Binder substitutions against a Psychrosphaera response regulator

The binder covers a surface of helices, strands and loops on a response regulator from an unclassified Psychrosphaera. It is a 92-residue minibinder that meets this surface with its second, third and fourth helices. All structures and changes in binding described here are computed, not measured.

Target sequence, possibly a single domain: MINLLLVDDDQDDIYFFKQAVKKVALPINLSTYRDGKEICDYLAVNKDCENSIVLLDLNMPGIGGLETLRIIRQSLGLVTLPVLIYTTSKNVKDIEESYKIGASSYIKKLDTINEIAAFLKSVVGFWAIYNRAINT

Starting binder: SLKEEVKKVVEVLAEVLKENEGKSPEEILLKFLEKAKEKKLLPEFVIPAGMYAYIHASMTGKPYTKENMESLLEEARKILENKKKVIEKALQ

Backbone model:
């Protein structure tokens, strides 16, 4: 069971992601968070983030994605938690800043349910292999 | 040191990629993670290196070639150098 934590305020993007999760029929528990405060509040209480992956949009109201990432890495100390930036921005400056703050990967938002499904299969595959290799 | 840790992780990734040319991204990831565990490398560097190599290969469908390997290793090194700086700042 993979805990996928989608941080995004855009209801259309959330809808497409939910449809892709349903389509792949993989062991994914999808949770959604509207902004950086919600995900940071959750992680502050639930620091045992086994099998968890955060998908973080940069363009959100409030503190935004970059500050959210900074809080996760620096204030909460969650340096091993995979945080993948998942955003529409192709801005080189956003990409560079994201990695400087501690992003695990930077992924431009995908346009179709089939593309998202392929991405989900890759994420589940990584996690399954990681757990198999590290589980001792 | 964290500088030595980054170097070791990149070296292990490079070794695995070279020894397993032509094999699936899944097989390569497993071998990388197994070797990283044997060498007791830190998850803070192993996870992002493995994620970068695996997810991008899986999404693009492109096989690991000699040219791909060099570019992939340089990007992984940059990602890990940034991760090192993040951890160093947190430790102050």
């Amino acid at each position: 069971m993979i805990n996928l934590l989608l941080v995004d305020d855009d209801q259309d993007d959330i809808y497409f992601f939910k449809q892709a999760v349903k389509k792949v029929a993989l062991p994914i528990n999808l949770s959604t968070y509207r902004d950086g405060k919600e995900i940071c509040d959750y992680l502050a209480v639930n620091k045992d983030c086994e099998n968890s992956i955060v998908l973080l949009d940069l363009n959100m109201p409030g503190i935004g994605g970059l500050e959210t990432l900074r809080i996760i890495r620096q204030s909460l100390g969650l340096v091993t938690l995979p945080v993948l930036i998942y955003t529409t921005s192709k801005n080189v400056k956003d990409i560079e800043e994201s990695y400087k703050i501690g992003a695990s990967s930077y992924i431009k938002k995908l346009d179709t349910i089939n593309e998202i499904a392929a991405f989900l299969k890759s994420v589940v595959g990584f996690w399954a292999i990681y757990n198999r290799a590290i589980n001792t | 040191s964290l500088k030595e840790e980054v170097k070791k992780v990149v070296e292990v990734l490079a070794e695995v990629l070279k020894e397993n040319e032509g094999k699936s991204p899944e097989e390569i990831l497993l071998k990388f993670l197994e070797k990283a565990k044997e060498k007791k490398l830190l998850p803070e560097f192993v996870i992002p290196a493995g994620m970068y190599a695996y997810i991008h290969a899986s999404m693009t469908g492109k096989p690991y070639t000699k040219e791909n390997m060099e570019s992939l290793l340089e990007e992984a090194r940059k990602i890990l150098e940034n991760k090192k700086k993040v951890i160093e700042k947190a430790l102050q």

Each variant is built on and compared with the baseline, the best design so far. Substitutions are always in the binder.

1. Binder Glu34 grazes target Ala133, and Val86 packs against target Arg73 and Ile101. Is predicted binding worse or better with Glu34Lys and Val86Glu? Result: Worse, so the starting design remains the baseline. Lys34 packs on Ala133 and binder Leu30 reaches target Arg132, but Glu86 keeps only Arg73. Trading a nonpolar contact with Ile101 for a charge may be the cost.

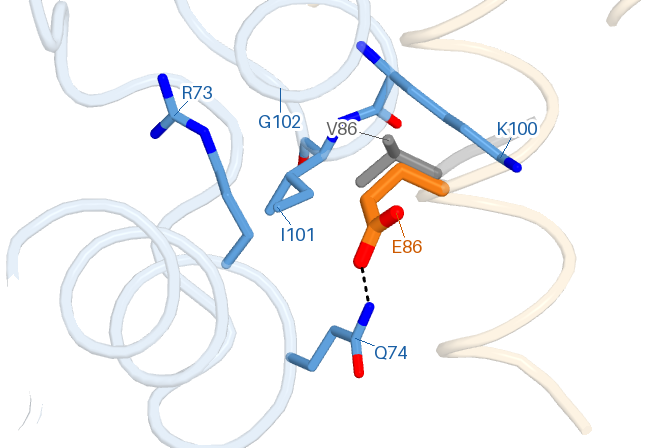
Val86Glu near target Arg73 and Ile101, with the old side chain gray, the new one orange and target residues blue. In every panel, a dashed line is a polar contact in that particular model; the text goes by what most predictions agree on, which may be fewer bonds.

2. Binder Leu33 rests on target Ile129, Tyr130 and Ala133. Lys37 packs on target Ile134 and hydrogen-bonds to Thr136, while Met51 contacts target Pro82, Leu84 and Phe126. Can Leu33Met, Lys37His and Met51Val be made without a predicted loss of binding? Result: No, binding likely drops, and the baseline stays. Met33 trades Ile129 for Phe126, His37 loses the hydrogen bond, and Val51 trades Pro82 for Ser104. The shorter side chains at 37 and 51 may lack the necessary reach.

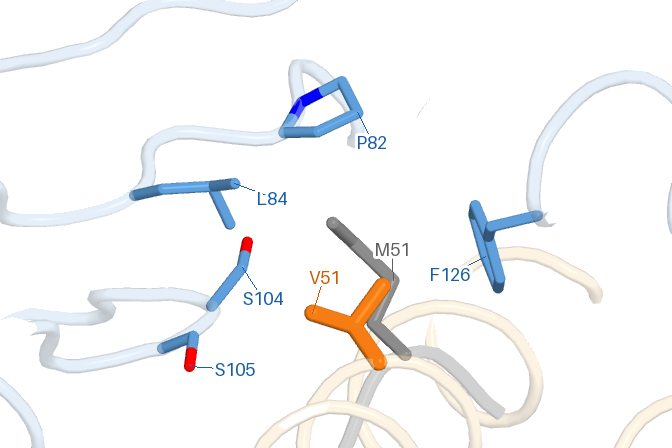
Met51Val near target Pro82, Leu84, Ser104 and Phe126.

3. Binder Tyr54 lies across target Ser122, Gly125, Phe126 and Ile129, and Lys89 touches target Gln74. Do Tyr54Leu and Lys89Ile improve predicted binding? Result: No, it worsens, and neither is kept. Ile89 still meets Gln74 and binder Ile55 gains target Ile107, but Leu54 holds only Phe126. A broad ring probably covers this helix better, especially where glycine leaves room.

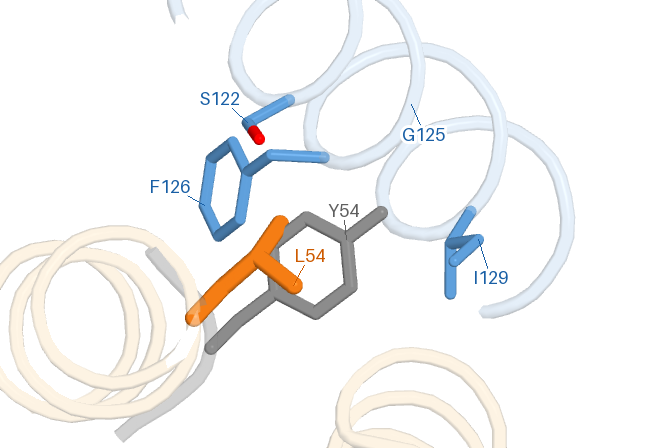
Tyr54Leu beside target Ser122, Gly125, Phe126 and Ile129.

4. Binder Leu41, in a loop, and Lys84, in the fourth helix, make no steady target contact. What do Leu41Gly and Lys84Glu do to predicted affinity? Result: They reduce it sharply and are discarded. The model no longer places the binder with confidence. Interface contacts do not explain this, though a flexible glycine or a reversed charge could unsettle the binder's own fold.

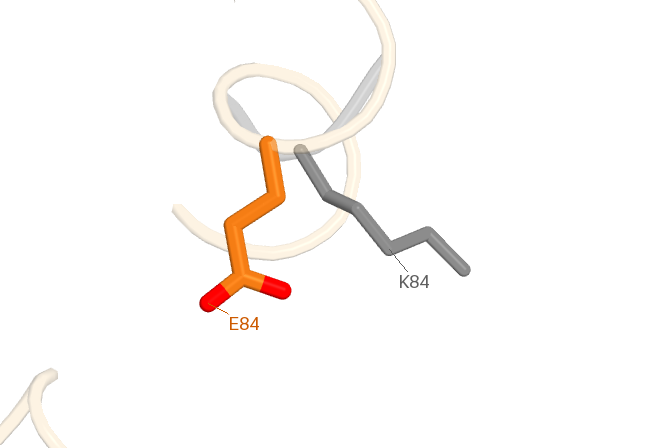
Lys84Glu, with no target residue close enough to be drawn.

5. Binder Leu33 contacts target Ile129, Tyr130 and Ala133, and Ile47 sits against target Phe126 and Tyr130. Is modelled binding worse or better with Leu33Met and Ile47Arg? Result: Worse, and the baseline stands. Arg47 keeps both aromatic contacts and hydrogen-bonds to the backbone of target Thr80, while Met33 again loses Ile129. That loss, or a charge in a nonpolar patch, may outweigh the new bond.

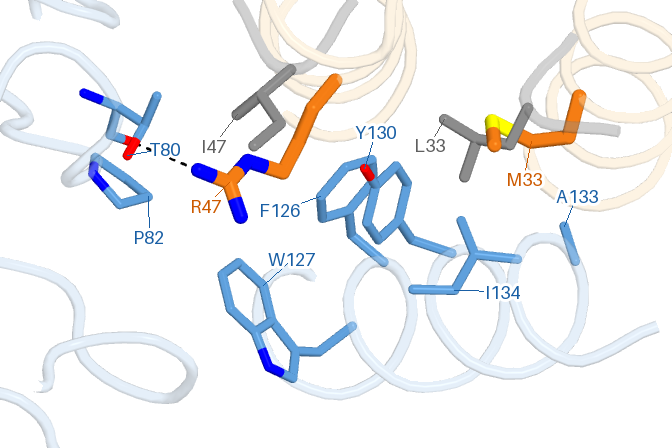
Ile47Arg and Leu33Met near target Thr80, Phe126, Tyr130 and Ala133.

6. Binder Leu30 touches target Ile129, and Val86 meets target Arg73 and Ile101. Is binding expected to survive Leu30Met and Val86Ala? Result: Yes, it should hold about steady, though the baseline is not replaced. Met30 extends to target Arg132 and Ala133, whereas Ala86 only brushes target Lys100, Ile101 and Gly102. A gain may offset a loss, or both changes may matter little.

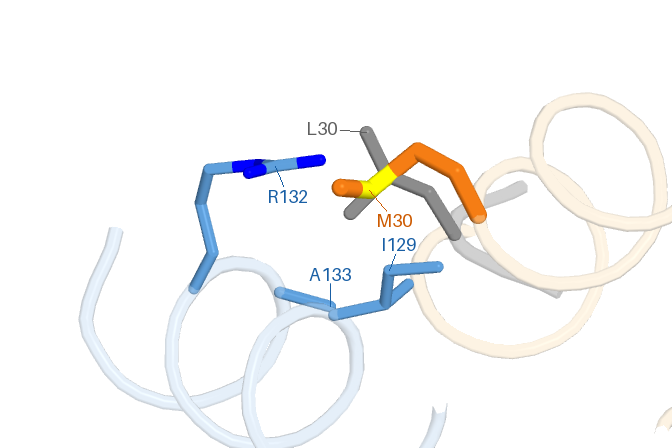
Leu30Met beside target Ile129, Arg132 and Ala133.

7. Binder Tyr54 covers target Ser122, Gly125, Phe126 and Ile129, and Val86 contacts target Arg73 and Ile101. Do Tyr54Lys and Val86Asp make the modelled binder bind better? Result: No, far worse, and both are dropped. No reliable bound arrangement emerges. Both put charges against partly nonpolar surface, where shedding water is probably costly.

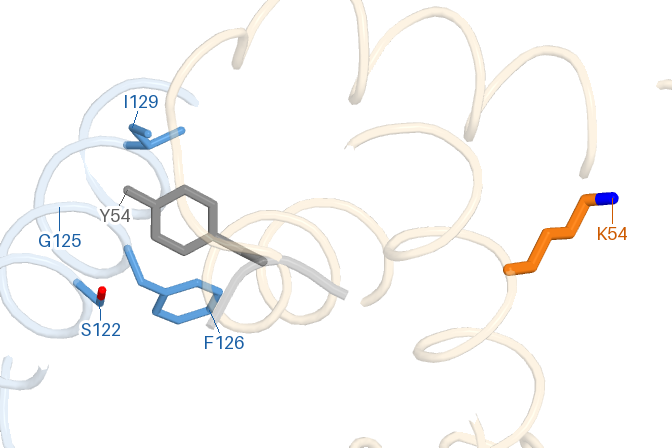
Tyr54Lys laid onto the earlier design's pose, near target Ser122, Gly125, Phe126 and Ile129.

8. Binder Leu30 contacts target Ile129, Met51 rests on target Pro82, Leu84 and Phe126, and Ser58 skims target Ser122. How do Leu30Tyr, Met51Arg and Ser58Ala affect computed affinity? Result: They reduce it greatly, leaving the baseline in place. Tyr30 adds target Arg132 and Ala133, and Ala58 still skims Ser122. Arg51 loses Leu84, and binder Ile87 and Lys89 lose target Val79 and Gln74. A charge in the hydrophobic patch around position 51 is the likeliest cause.

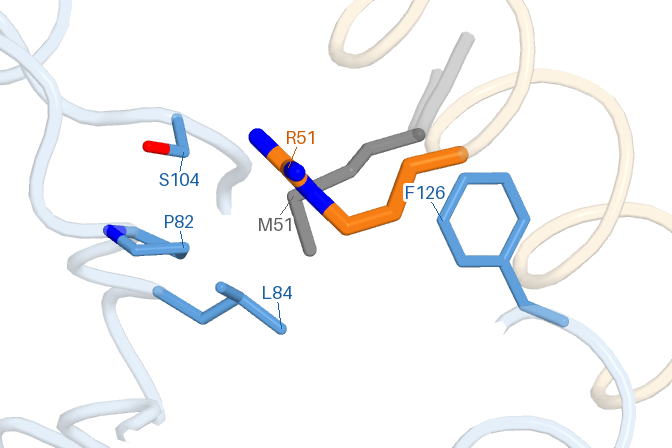
Met51Arg near target Pro82, Leu84 and Phe126.

9. Binder Glu44 packs against target Val79 and Thr80, and Asn82 against target Tyr99 and Lys100. Is predicted binding worse or better with Glu44Asp and Asn82Arg? Result: Much worse, so neither is kept. The shorter Asp44 only grazes Thr80. Arg82 keeps both contacts but brings positive charge near Lys100, so lost reach and repulsion may each contribute.

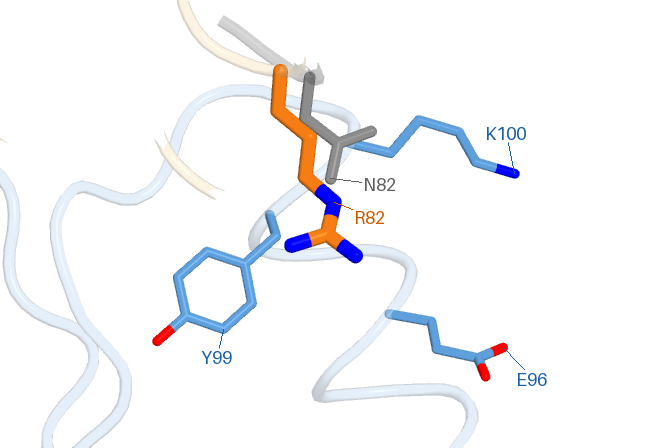
Asn82Arg near target Glu96, Tyr99 and Lys100.

10. Binder Leu33 meets target Ile129, Tyr130 and Ala133, and Val86 meets target Arg73 and Ile101. Can Leu33Met and Val86Ile go in without lowering predicted binding? Result: No, it likely drops, and the baseline stays. Met33 trades Ile129 for Phe126, Ile86 loses Arg73, and binder Lys89 leaves target Gln74. Every Met33 variant has lost Ile129 and fared worse, which suggests leucine fits better, although the substitution never appears alone.

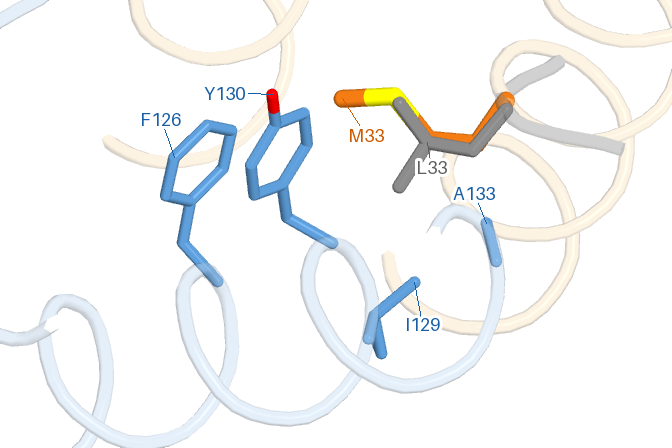
Leu33Met among target Phe126, Ile129, Tyr130 and Ala133.

11. Binder Lys37 engages target Ile134 and Thr136, Met51 touches target Pro82, Leu84 and Phe126, and Val86 touches target Arg73 and Ile101. Do Lys37Arg, Met51Ile and Val86Phe strengthen computed binding? Result: No, they weaken it and are set aside. Arg37 adds a hydrogen bond to the backbone of target Ala133, Phe86 adds target Gln74 and Gly102, and binder Ile55 gains target Phe119 and Val123. However, Ile51 loses Pro82, binder Tyr54 loses target Gly125 and Ile129, and Lys89 loses Gln74. The new shapes may shift the binder out of a better fit.

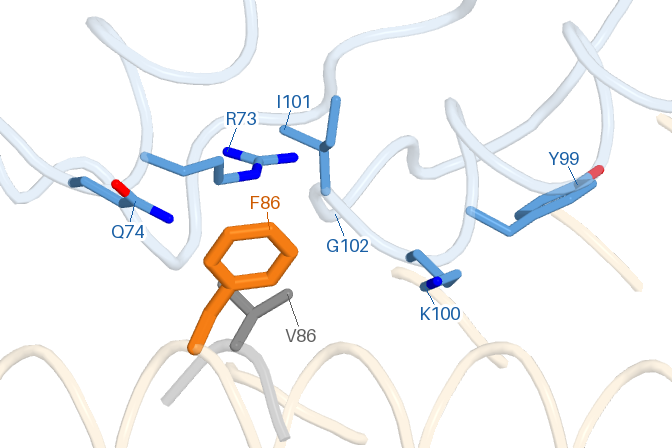
Val86Phe near target Arg73, Gln74, Ile101 and Gly102.

12. Binder Glu34 lightly touches target Ala133, and Tyr52 has no lasting target contact. What do Glu34Lys and Tyr52His do to predicted affinity? Result: They raise it, and this variant becomes the baseline. Lys34 packs on Ala133, His52 still makes no steady contact, and binder Ser58 gains a hydrogen bond to target Ser122. Lysine's long chain may help, but the credit cannot be divided. Its presence here points to Val86Glu as the likelier problem in variant 1.

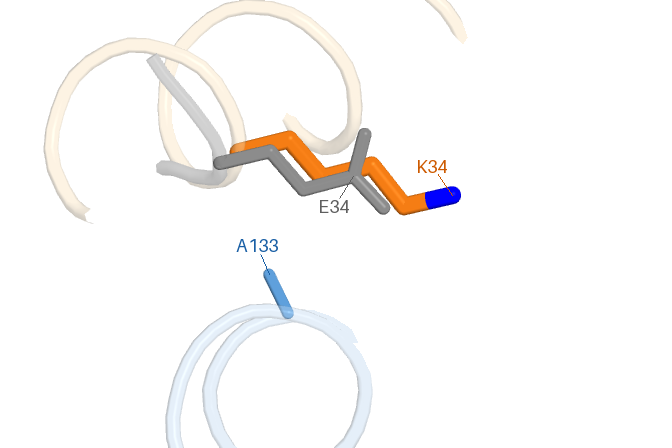
Glu34Lys beside target Ala133.

13. Binder Leu30 now contacts target Ile129 and Ala133, and Pro43 brushes target Thr80 and Tyr130. Is modelled binding worse or better with Leu30Tyr and Pro43Lys? Result: Better, and both join the baseline. Tyr30 adds target Arg132, and Lys43 packs on Thr80. The ring's wider coverage may help, as may replacing a proline in the third helix.

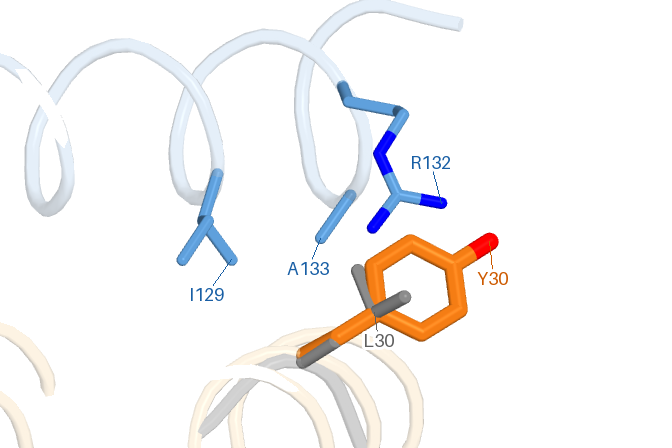
Leu30Tyr beside target Ile129, Arg132 and Ala133.

14. Binder Lys39 has no steady target contact, Ser58 hydrogen-bonds to target Ser122, and Asn82 touches target Tyr99 and Lys100. Can Lys39Glu, Ser58Ala and Asn82Tyr be introduced without a predicted loss? Result: Yes, binding should improve, and all three are carried forward. Tyr82 keeps both contacts and also packs on and hydrogen-bonds to target Glu96, a plausible source of the gain. Glu39 makes no steady contact. Ala58 packs on Ser122, which loses its hydrogen bonds to position 58 and the binder's Met59 backbone. With Tyr30 and Ala58 both accepted, Met51Arg looks more suspect in variant 8.

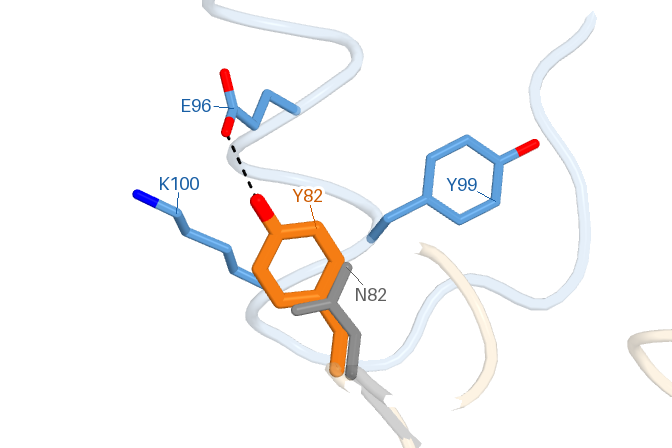
Asn82Tyr near target Glu96, Tyr99 and Lys100.

15. Binder Lys37 packs on target Ile134 and now hydrogen-bonds to the backbones of Ile134 and Thr136. Gly50 grazes target Phe126, and binder Ile79 contacts target Tyr99. Do Lys37Arg, Gly50Ser and Ile79Val improve predicted binding? Result: No, it falls steeply, and the baseline holds. Arg37 keeps the packing but loses both bonds, Ser50 and Val79 retain the old contacts, and binder His52 gains a hydrogen bond to target Ser105. The lost bonds may matter, though Arg37 did bond to the target in variant 11, and serine could also crowd the space glycine left.

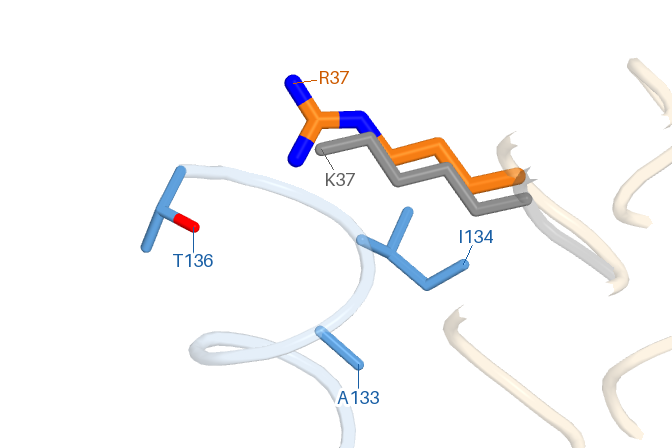
Lys37Arg near target Ala133, Ile134 and Thr136.

16. Binder His56 packs on target Ile107 and hydrogen-bonds to the Tyr106 backbone. Lys83 bonds to the backbone of target Val79, close to the like-charged Arg73, and Val86 contacts target Arg73 and Ile101. How do His56Leu, Lys83Trp and Val86Thr change expected affinity? Result: They reduce it greatly, and none is kept. Leu56 only skims target Ser105, Trp83 packs on target Arg73, Val79 and Gly102 without the hydrogen bond, and Thr86 loses Ile101. Binder Lys37 also loses its bond to target Thr136. Removing the charge repulsion apparently cannot repay these losses.

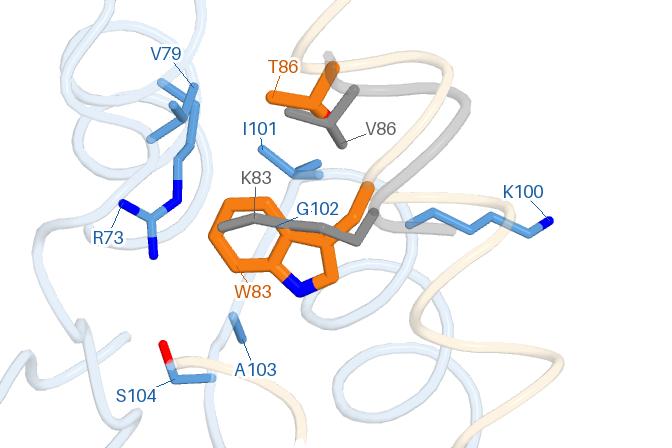
Lys83Trp and Val86Thr near target Arg73, Val79, Ile101 and Gly102.

17. Binder Tyr82 hydrogen-bonds to target Glu96 and packs on Glu96, Tyr99 and Lys100, while Ile87 touches target Val79. Is predicted binding worse or better with Tyr82Ile and Ile87Val? Result: Far worse, and the baseline is unchanged. Val87 keeps Val79, but Ile82 loses Glu96 entirely. Elsewhere, binder His56 and Lys83 gain contacts with target Ser105 and Val79, while Lys37 loses its bond to target Thr136 and Val86 leaves target Ile101. Tyrosine's reach and hydroxyl probably matter at position 82.

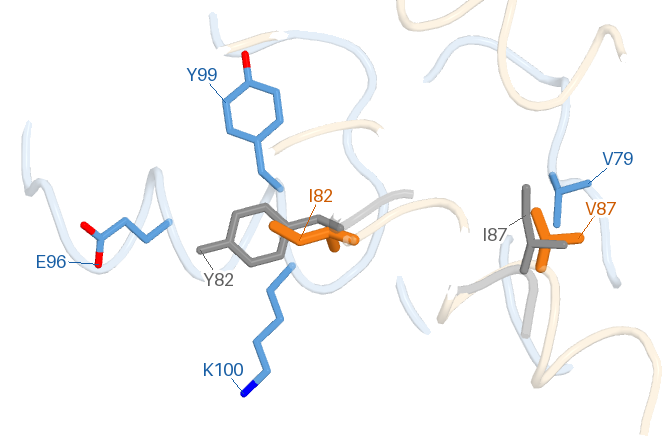
Tyr82Ile and Ile87Val near target Val79, Glu96, Tyr99 and Lys100.

The best design overall is variant 14, which carries Leu30Tyr, Glu34Lys, Lys39Glu, Pro43Lys, Tyr52His, Ser58Ala and Asn82Tyr. It is predicted to bind far better than the starting design, with a confidently modelled interface.

Final binder: SLKEEVKKVVEVLAEVLKENEGKSPEEILYKFLKKAKEEKLLKEFVIPAGMHAYIHAAMTGKPYTKENMESLLEEARKILEYKKKVIEKALQ

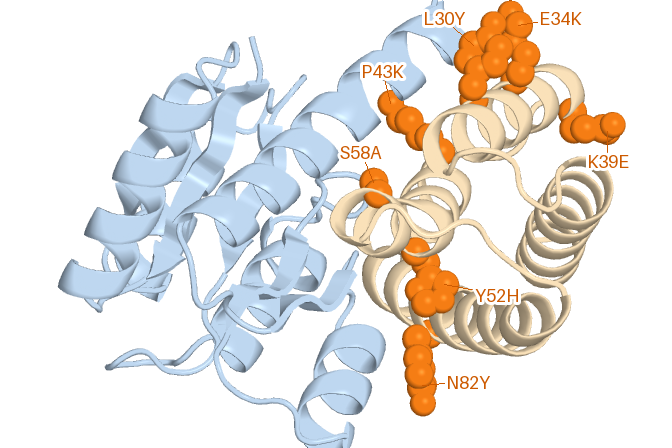
The final complex, with the target pale blue, the binder pale orange and side chains that differ from the start as orange spheres.

Because the substitutions came in groups, preferences at single positions are inferences. The predictions favor a hydrophobic core over target Phe126, Ile129 and Tyr130: binder leucines at 29 and 33, isoleucine at 47, a broad tyrosine at 54, and a long, uncharged methionine at 51 that also reaches target Pro82 and Leu84. At the edges, they favor tyrosines at 30, against target Arg132, and at 82, bonded to target Glu96. Lysines at 34 and 43 supply packing, and Glu44 reaches target Thr80. Binder Lys37, His56 and Lys83 appear worth keeping for their hydrogen bonds to the target backbone, and a small nonpolar residue suits position 86 beside target Ile101.

The predictions argue against charges at binder positions 47, 51, 54 and 86, extra bulk at 86, and shorter side chains at 37, 44, 51 and 54. They also call for care at binder Leu41 and Lys84, where a paired change is very costly even though neither makes a steady contact with the target.